Designing an antibody Fv against thymocyte nuclear protein 1

The target is thymocyte nuclear protein 1, or a domain of it, and the binder is an antibody Fv made of a VH and a VL chain.

Target sequence: MRYWLMKSEPESFSIDDLKKRPNKTEPWDGVRNYQARNFMRDQMQVGDQVFFYHSNCDVPGIYGLAEIASTAYPDPTQFIENHHHYDATAKPEEPRWMLVDVRYLRHLKKPISLNLLKEHVEKLQGCPLIMKGNRLSVMPIRPEHWKAILALE

Starting design: VH: QVQLVESGPALVKPTQTLTLTCSFSGFSLSTGGIAVSWIRQPPGKALEWLALILSNDIKFYSSSLKTRLTISKDTSKSQVVLTMTNMDPVDTATYYCARVAFYEGGFMFPFDLWGRGTLVTVSS VL: QPVLTQPPSASGTPGQRVTISCSGSSSYKELHGVSWYQQVPGTAPKLLIYGDDSRPSGVPDRFSGSKSATSASLAISGLQSEDEADYYCAALDVKLALAWVFGGGTKLTVL

Modelled complex:
Amino acid sequence: MRYWLMKSEPESFSIDDLKKRPNKTEPWDGVRNYQARNFMRDQMQVGDQVFFYHSNCDVPGIYGLAEIASTAYPDPTQFIENHHHYDATAKPEEPRWMLVDVRYLRHLKKPISLNLLKEHVEKLQGCPLIMKGNRLSVMPIRPEHWKAILALE
Amino acid sequence: QVQLVESGPALVKPTQTLTLTCSFSGFSLSTGGIAVSWIRQPPGKALEWLALILSNDIKFYSSSLKTRLTISKDTSKSQVVLTMTNMDPVDTATYYCARVAFYEGGFMFPFDLWGRGTLVTVSS
Amino acid sequence: QPVLTQPPSASGTPGQRVTISCSGSSSYKELHGVSWYQQVPGTAPKLLIYGDDSRPSGVPDRFSGSKSATSASLAISGLQSEDEADYYCAALDVKLALAWVFGGGTKLTVL
């Protein structure tokens, strides 16, 4: 069992939108960072637990839990010219970008804001989410950090 | 108004090259978000996907048949062409062209419109 | 290419609910982007379900799709005589972004 945090802008796709999806599942498309792609391609397994994080909004933070619902497979949006995630350099025979399916589990009782997480830095030593300069939209969470973060619910 | 029509030879001899044309109307391949695909169906058998071409000329082929297939388009004529080399009697099938549509938000409508199909018989 | 397995036939009486399954082979267990097609004999296929469980405009709501990780189902409720047709599932090929694999098809008979 591994633990992840995945960021989404709620104006584009929120935890509420995920809950409303068929089978409460959505392809996590549009990832265009190589390190995040490598996490999805090389490390994620079905059933891994996910903090659904809202970014670029009034109160950034963790709003719900989800799980990884598929192994990684090619992201078709890289090939669609009128799509905002289009990559003109991607090749059909060797797709550059991958995605996984993500399934809704639950809302948190209260969102765990980024500000609240930063107030508990001593419990979260080495957590990538609070590290200065980290811009990853997909990141691993150590089990001790997962437990500490959930305790803030 | 929106339609696709397949055309090509009804009869082909073994080893010959098949060329099929899909002529379509009511939509264009000059803008993004549209693709045209070829699918075949041997008599009494299942559908088999062959190839797809996107508006930006990106192409995908069936892995098992890719050495025999070429797909191309002529946007000004609203046509997509499939070429299949080294025809064999097992390639006898109805050949369909079909549309794939992509909408903003990442939704895909696979084969939302089909042509009526054209039967190609390969006989010795 | 992996094969999607469907039962070769299914049957029901008018008004009943019938389900048709679609599952991947051992080398193609995960299904992605499942769609379903109805083919009345002598005609081209028609899209019934896309994106695992969504209906295009004009398809009656008695047709519904569902999916688990390794299998998909088409359900037809309130079965009618005009539902007698062949039904095909299709899914995305996991190796290519925009390639498809079709199931073997199911002949539905309405008794």

The site centers on target residues 70 to 92, where Y73, P76, F79, I80 and P92 offer nonpolar surface beside the polar S70, T71 and N82. At the start, VH CDR-H2 lies against F79 and P92, VL CDR-L3 against P76 and F79, and VL CDR-L1 against S70, T71 and Y73. Numbering is sequential along each chain, with no antibody scheme applied. All structures and binding outcomes here are predictions, with no experimental measurements behind them. Each trial edits the best design so far, called the incumbent.

Trial 1 changes VH G to R at position 105, in CDR-H3. Against the incumbent, the variant wins on predicted affinity. The glycine has no steady contact, whereas the arginine hydrogen-bonds to the backbone of target S12 and rests against F13. The pose also shifts, and VL V94 meets target Y73. The long side chain probably helps by reaching unused surface. The edit is kept.

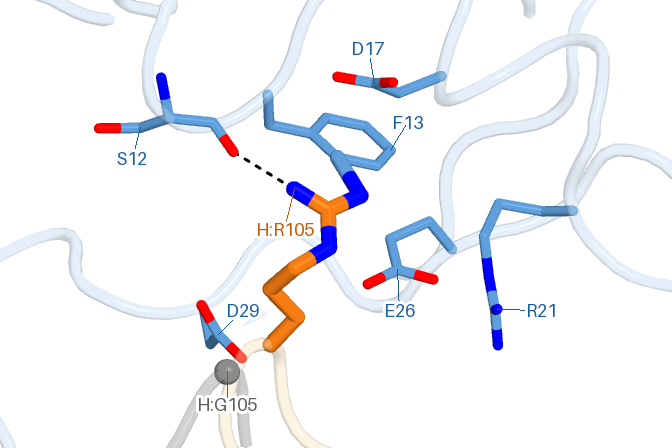
VH G to R at position 105 near target S12, F13, E26 and D29, with the old residue gray, the new one orange and the target's residues blue. Only one of the repeated predictions is pictured each time, with dashes for its possible hydrogen bonds; some don't hold up in repeat predictions, and the text doesn't count them.

Trial 2 changes VH I to L at position 58, VH E to D at position 104 and VL V to P at position 94. Binding is expected to increase. In CDR-H2, L58 retains the contacts with target F79 and P92, and nearby L54 joins it against F79. Neither acid at VH 104 has a steady contact, while VL P94 only grazes target Y73, which the valine touches more fully. Closer packing around F79 may explain the gain, but no edit is isolated. All three are kept.

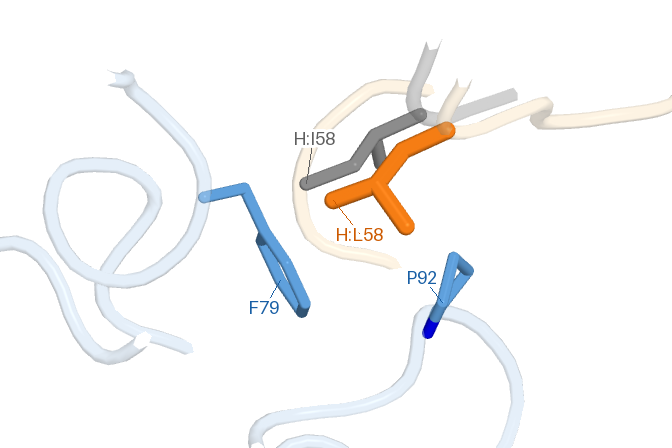
VH I to L at position 58, beside target F79 and P92.

Trial 3 changes VH L to R at position 54, in CDR-H2. The variant is predicted to bind far more loosely. The leucine lies against target F79, and the arginine variant yields no reliable pose. A long, charged side chain probably fits poorly in this nonpolar contact. L54 stays.

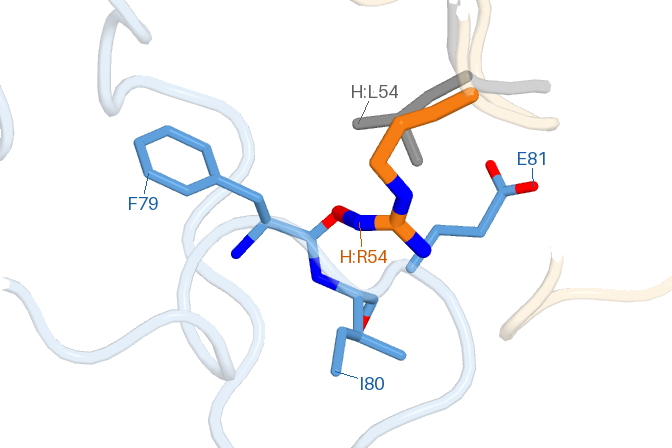
VH L to R at position 54, near target F79, I80 and E81.

Trial 4 changes VL E to Y at position 30 and VL L to Q at position 98. The variant is expected to show much weaker binding. In the incumbent, E30 of CDR-L1 touches target S70 and hydrogen-bonds to the side chain and backbone of T71, while L98 of CDR-L3 meets P76. The variant cannot be placed with confidence, so either the bulky ring or the polar amide could be responsible. Both are dropped.

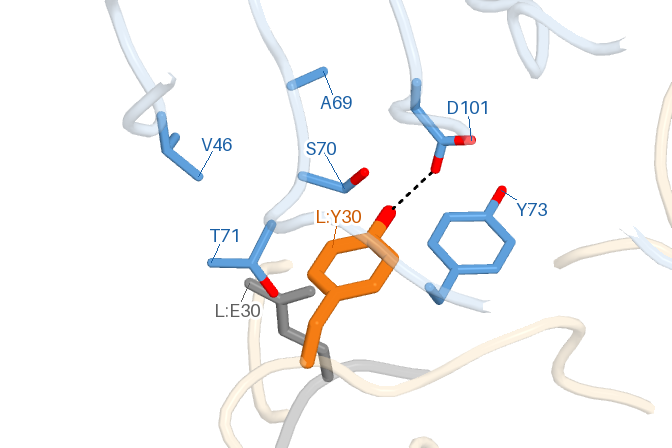
VL E to Y at position 30, near target S70, T71 and Y73.

Trial 5 changes three VH residues: G to Q at position 32, F to R at position 60 and F to D at position 107. Together they sharply reduce predicted affinity. Position 32, in CDR-H1, remains marginal. R60 hydrogen-bonds to the backbone of target P92 but gives up the phenylalanine's contact with F79, and VH L54 loses F79 too. D107 brings a negative charge near target E26, where the phenylalanine has no steady contact. Lost packing and repulsion are both plausible causes. The incumbent stands.

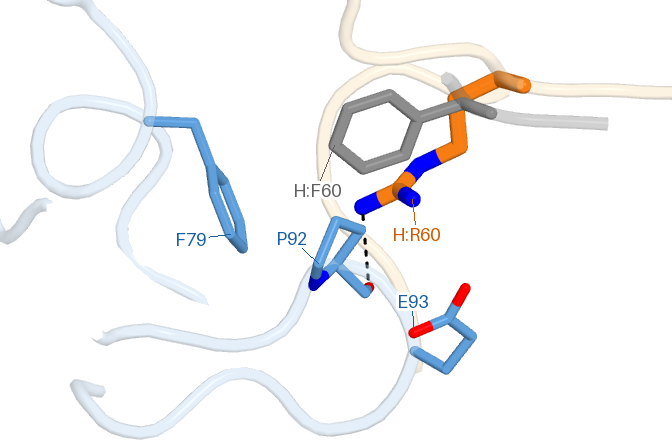
VH F to R at position 60, beside target F79, P92 and E93.

Trial 6 changes VH G to S at position 33, VL E to H at position 30 and VL H to P at position 32. The variant is predicted to lose affinity. VH 33 makes only glancing contact either way. VL H30 leaves target S70 and T71 and merely brushes D101. VL P32 still meets target Y73, although proline may constrain CDR-L1 unfavorably. None is carried forward.

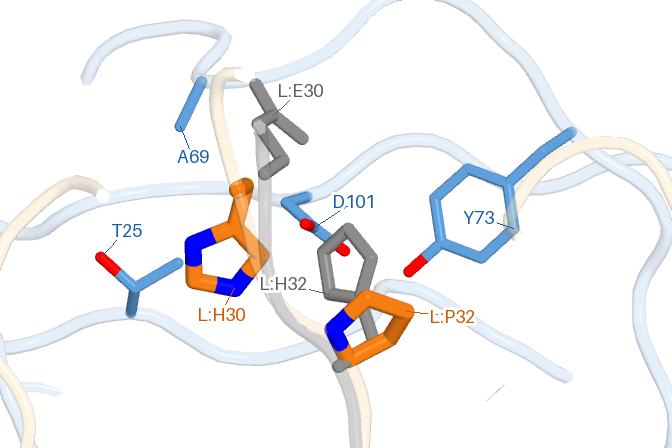
VL E to H at position 30 and H to P at position 32 near target Y73 and D101, with the old binder laid onto the new pose.

Trial 7 changes only VL E to H at position 30. The variant roughly ties on predicted affinity. The histidine touches target T71 without the glutamate's hydrogen bonds, but VL H32 now bonds to T71 and may compensate. This suggests that the loss in trial 6 involves its other edits. E30 stays.

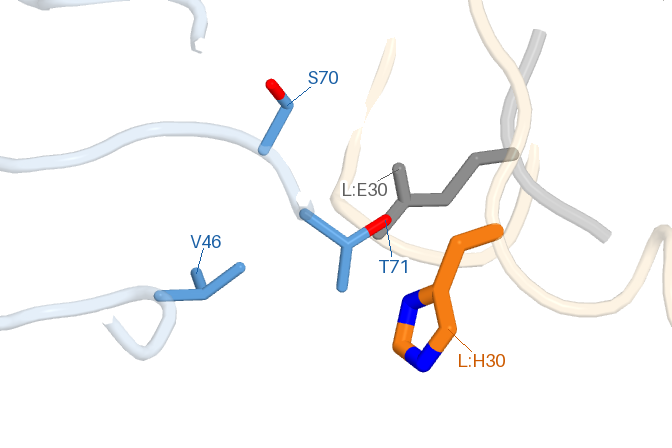
VL E to H at position 30, beside target S70 and T71.

Trial 8 changes VH R to P at position 105, VL L to F at position 96 and VL L to Y at position 98. Binding is expected to decrease greatly, and no dependable pose emerges. Proline cannot supply the arginine's hydrogen bond to target S12. The rings replace leucines that skim target P74 and P92 (L96) or rest against P76 (L98), and may crowd CDR-L3. The causes cannot be separated, and all three edits are dropped.

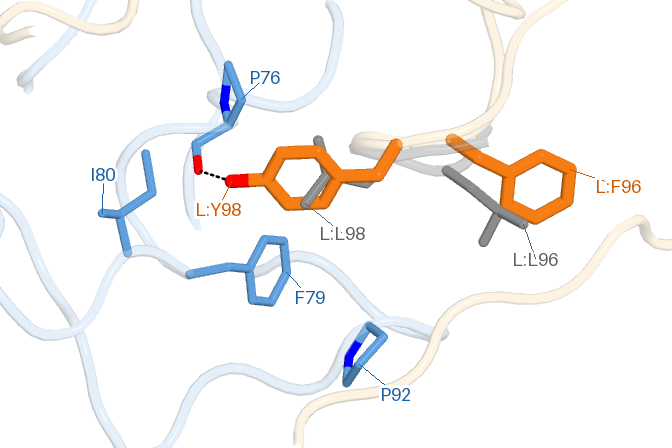
VL L to F at position 96 and L to Y at position 98, near target P76, F79, I80 and P92.

Trial 9 changes VH G to S at position 32, VH K to Y at position 59 and VL A to L at position 97. The variant is predicted to bind much more loosely, and its pose is unresolved. In the incumbent, both VH residues are peripheral, whereas VL A97 sits against target P76 and F79. Leucine may be too large there, though it is not tested alone. The incumbent stands.

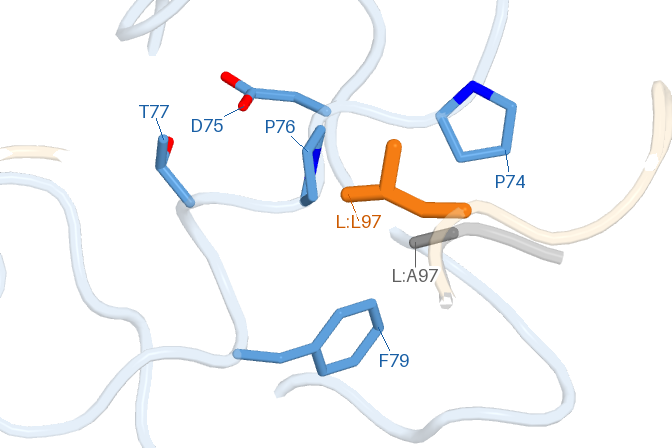
VL A to L at position 97 near target P76 and F79, with the variant laid onto the earlier design's pose.

Trial 10 changes three VH residues: G to S at position 33, F to W at position 60 and F to E at position 109. The variant is expected to show stronger binding. Neither S33 nor E109 has a steady contact. W60 preserves the contacts with target F79 and P92, while VH L54 gains I80 and VH F107 gains E26. The broader ring may cover the nonpolar patch better, but the credit belongs to the set. All three are kept.

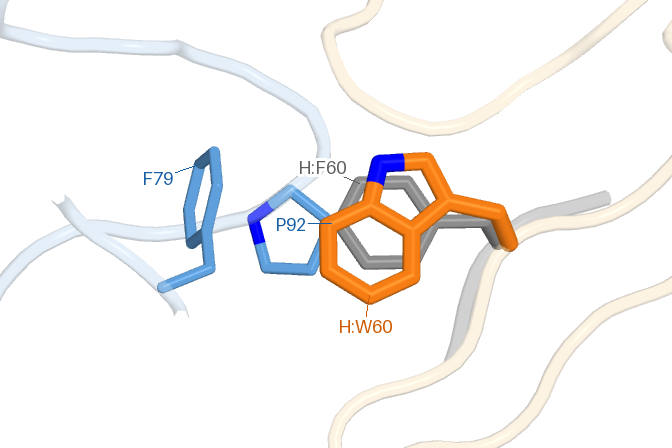
VH F to W at position 60, beside target F79 and P92.

Trial 11 tries VL E to H at position 30 on the new incumbent. The change is about neutral for predicted affinity. Again the histidine touches target T71 while VL H32 takes over the hydrogen bonding, so the glutamate appears replaceable when a neighbor can serve T71. E30 stays.

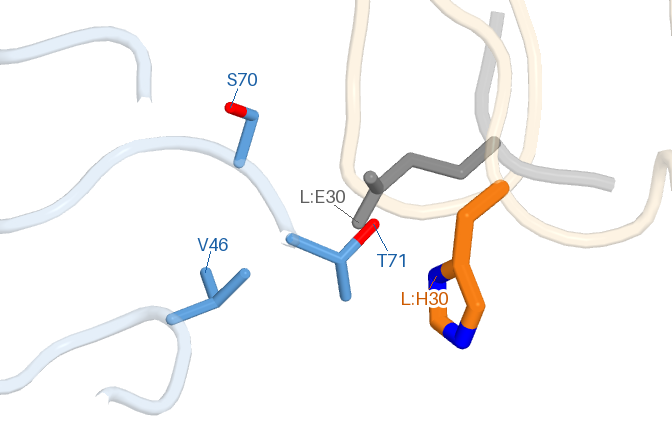
VL E to H at position 30, near target V46, S70 and T71.

Trial 12 changes VH L to V at position 58 and VH G to E at position 106. The variant is predicted to lose much of its affinity. The shorter valine reaches target P92 but no longer F79. The glycine lies lightly against target D29, T77 and H83, whereas the glutamate finds no steady partner, and its neighbors R105 and F107 lose contact with target F13 and E26, respectively. Either thinner packing or a disturbed CDR-H3 could account for this. Both edits are dropped.

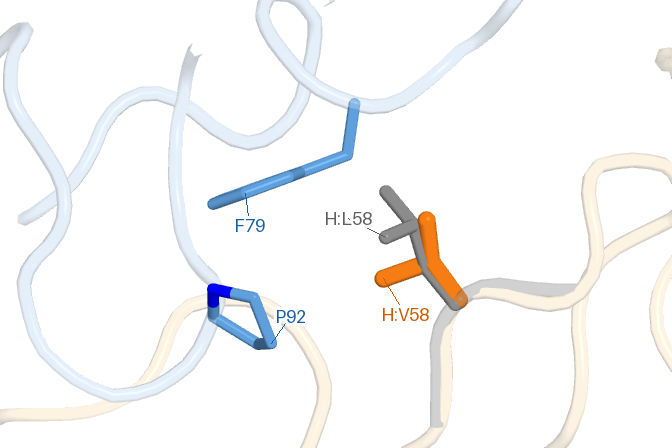
VH L to V at position 58, beside target F79 and P92.

Trial 13 changes VH W to F at position 60, VL E to V at position 30 and VL L to G at position 96. The variant loses heavily on predicted affinity. F60 still meets target F79 and P92, although VH L54 loses I80. V30 lies against target A69 and S70, away from T71, and this time VL H32 bonds to Y73 and D101. G96 gives up the leucine's light contacts. Leaving T71 without a partner may contribute. The incumbent stands.

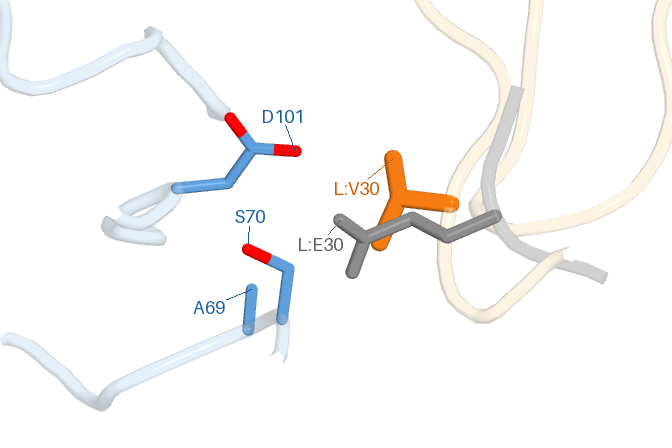
VL E to V at position 30 near target A69, S70 and D101, with the old binder laid onto the new pose.

Trial 14 changes VH Y to W at position 103 and VH F to G at position 107. Binding is expected to stay about level. The tyrosine's faint contact with target H83 disappears, as do the phenylalanine's contacts with R21 and E26. These seem to add little, unless the edits offset each other. Neither is kept.

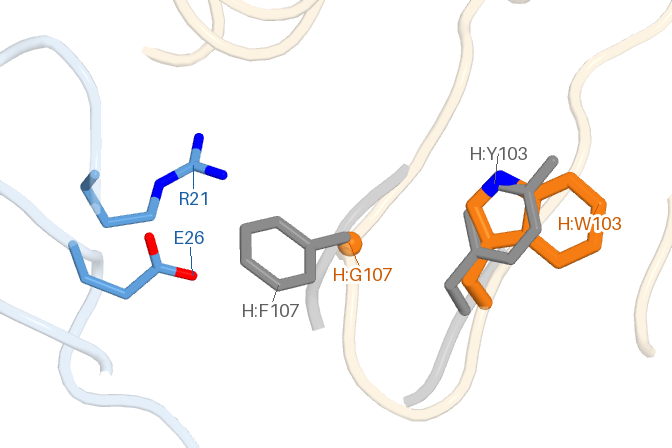
VH Y to W at position 103 and F to G at position 107, with target R21 and E26.

Trial 15 changes VH M to F at position 108 and VL H to L at position 32. The variant is predicted to bind more tightly. F108, in CDR-H3, settles against target P76, which the methionine only skims, and VL L32 maintains the contact with Y73. VH F107 moves from target R21 toward P27 and D101. Better nonpolar packing is a reasonable explanation, with neither edit isolated. Both are kept.

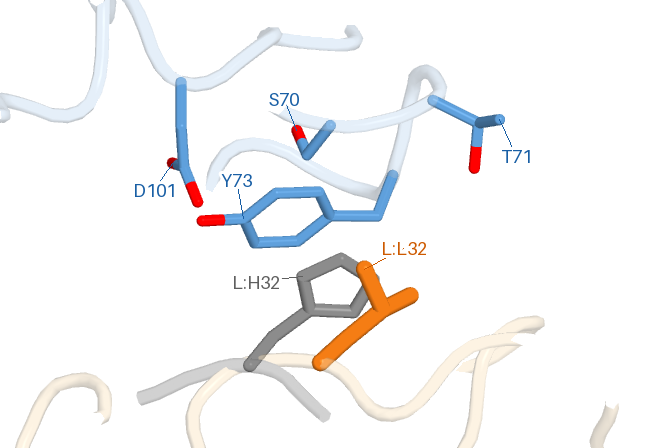
VL H to L at position 32, near target S70, T71, Y73 and D101.

This variant is the overall best, combining the edits of trials 1, 2, 10 and 15. It has a confidently modelled interface and far better predicted binding than the start.

Final design: VH: QVQLVESGPALVKPTQTLTLTCSFSGFSLSTGSIAVSWIRQPPGKALEWLALILSNDLKWYSSSLKTRLTISKDTSKSQVVLTMTNMDPVDTATYYCARVAFYDRGFFEPFDLWGRGTLVTVSS VL: QPVLTQPPSASGTPGQRVTISCSGSSSYKELLGVSWYQQVPGTAPKLLIYGDDSRPSGVPDRFSGSKSATSASLAISGLQSEDEADYYCAALDPKLALAWVFGGGTKLTVL

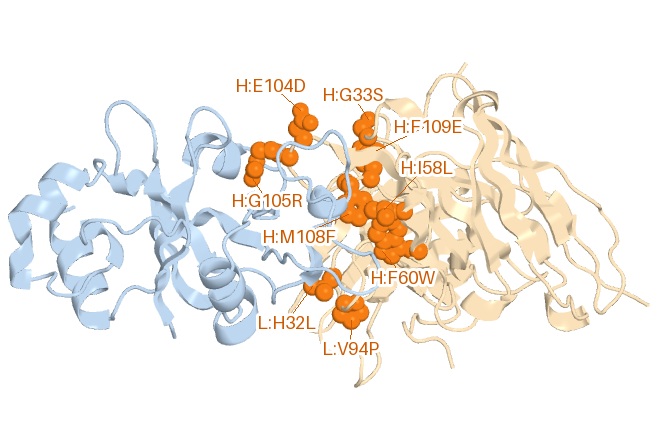
The final complex, with the target pale blue, the binder pale orange and the side chains that differ from the start as orange spheres.

For this target, the predictions favor nonpolar cover for F79, I80 and P92, supplied by VH L54, L58, F102 and the aromatic W60. They favor extending that cover to target P76 and Y73 with VH F108, VL L32 and a small residue such as alanine at VL 97. At the edges, they favor arginine at VH 105, which in the final model touches target F13 and forms salt bridges with E26 and D29, and a hydrogen-bond partner for target T71, such as VL E30. The clearest thing to avoid is arginine at VH 54. Evidence from combined edits also argues, less firmly, against charge at VH 60, a shorter side chain at VH 58, acids at VH 106 or 107, and added bulk at VL 96 to 98.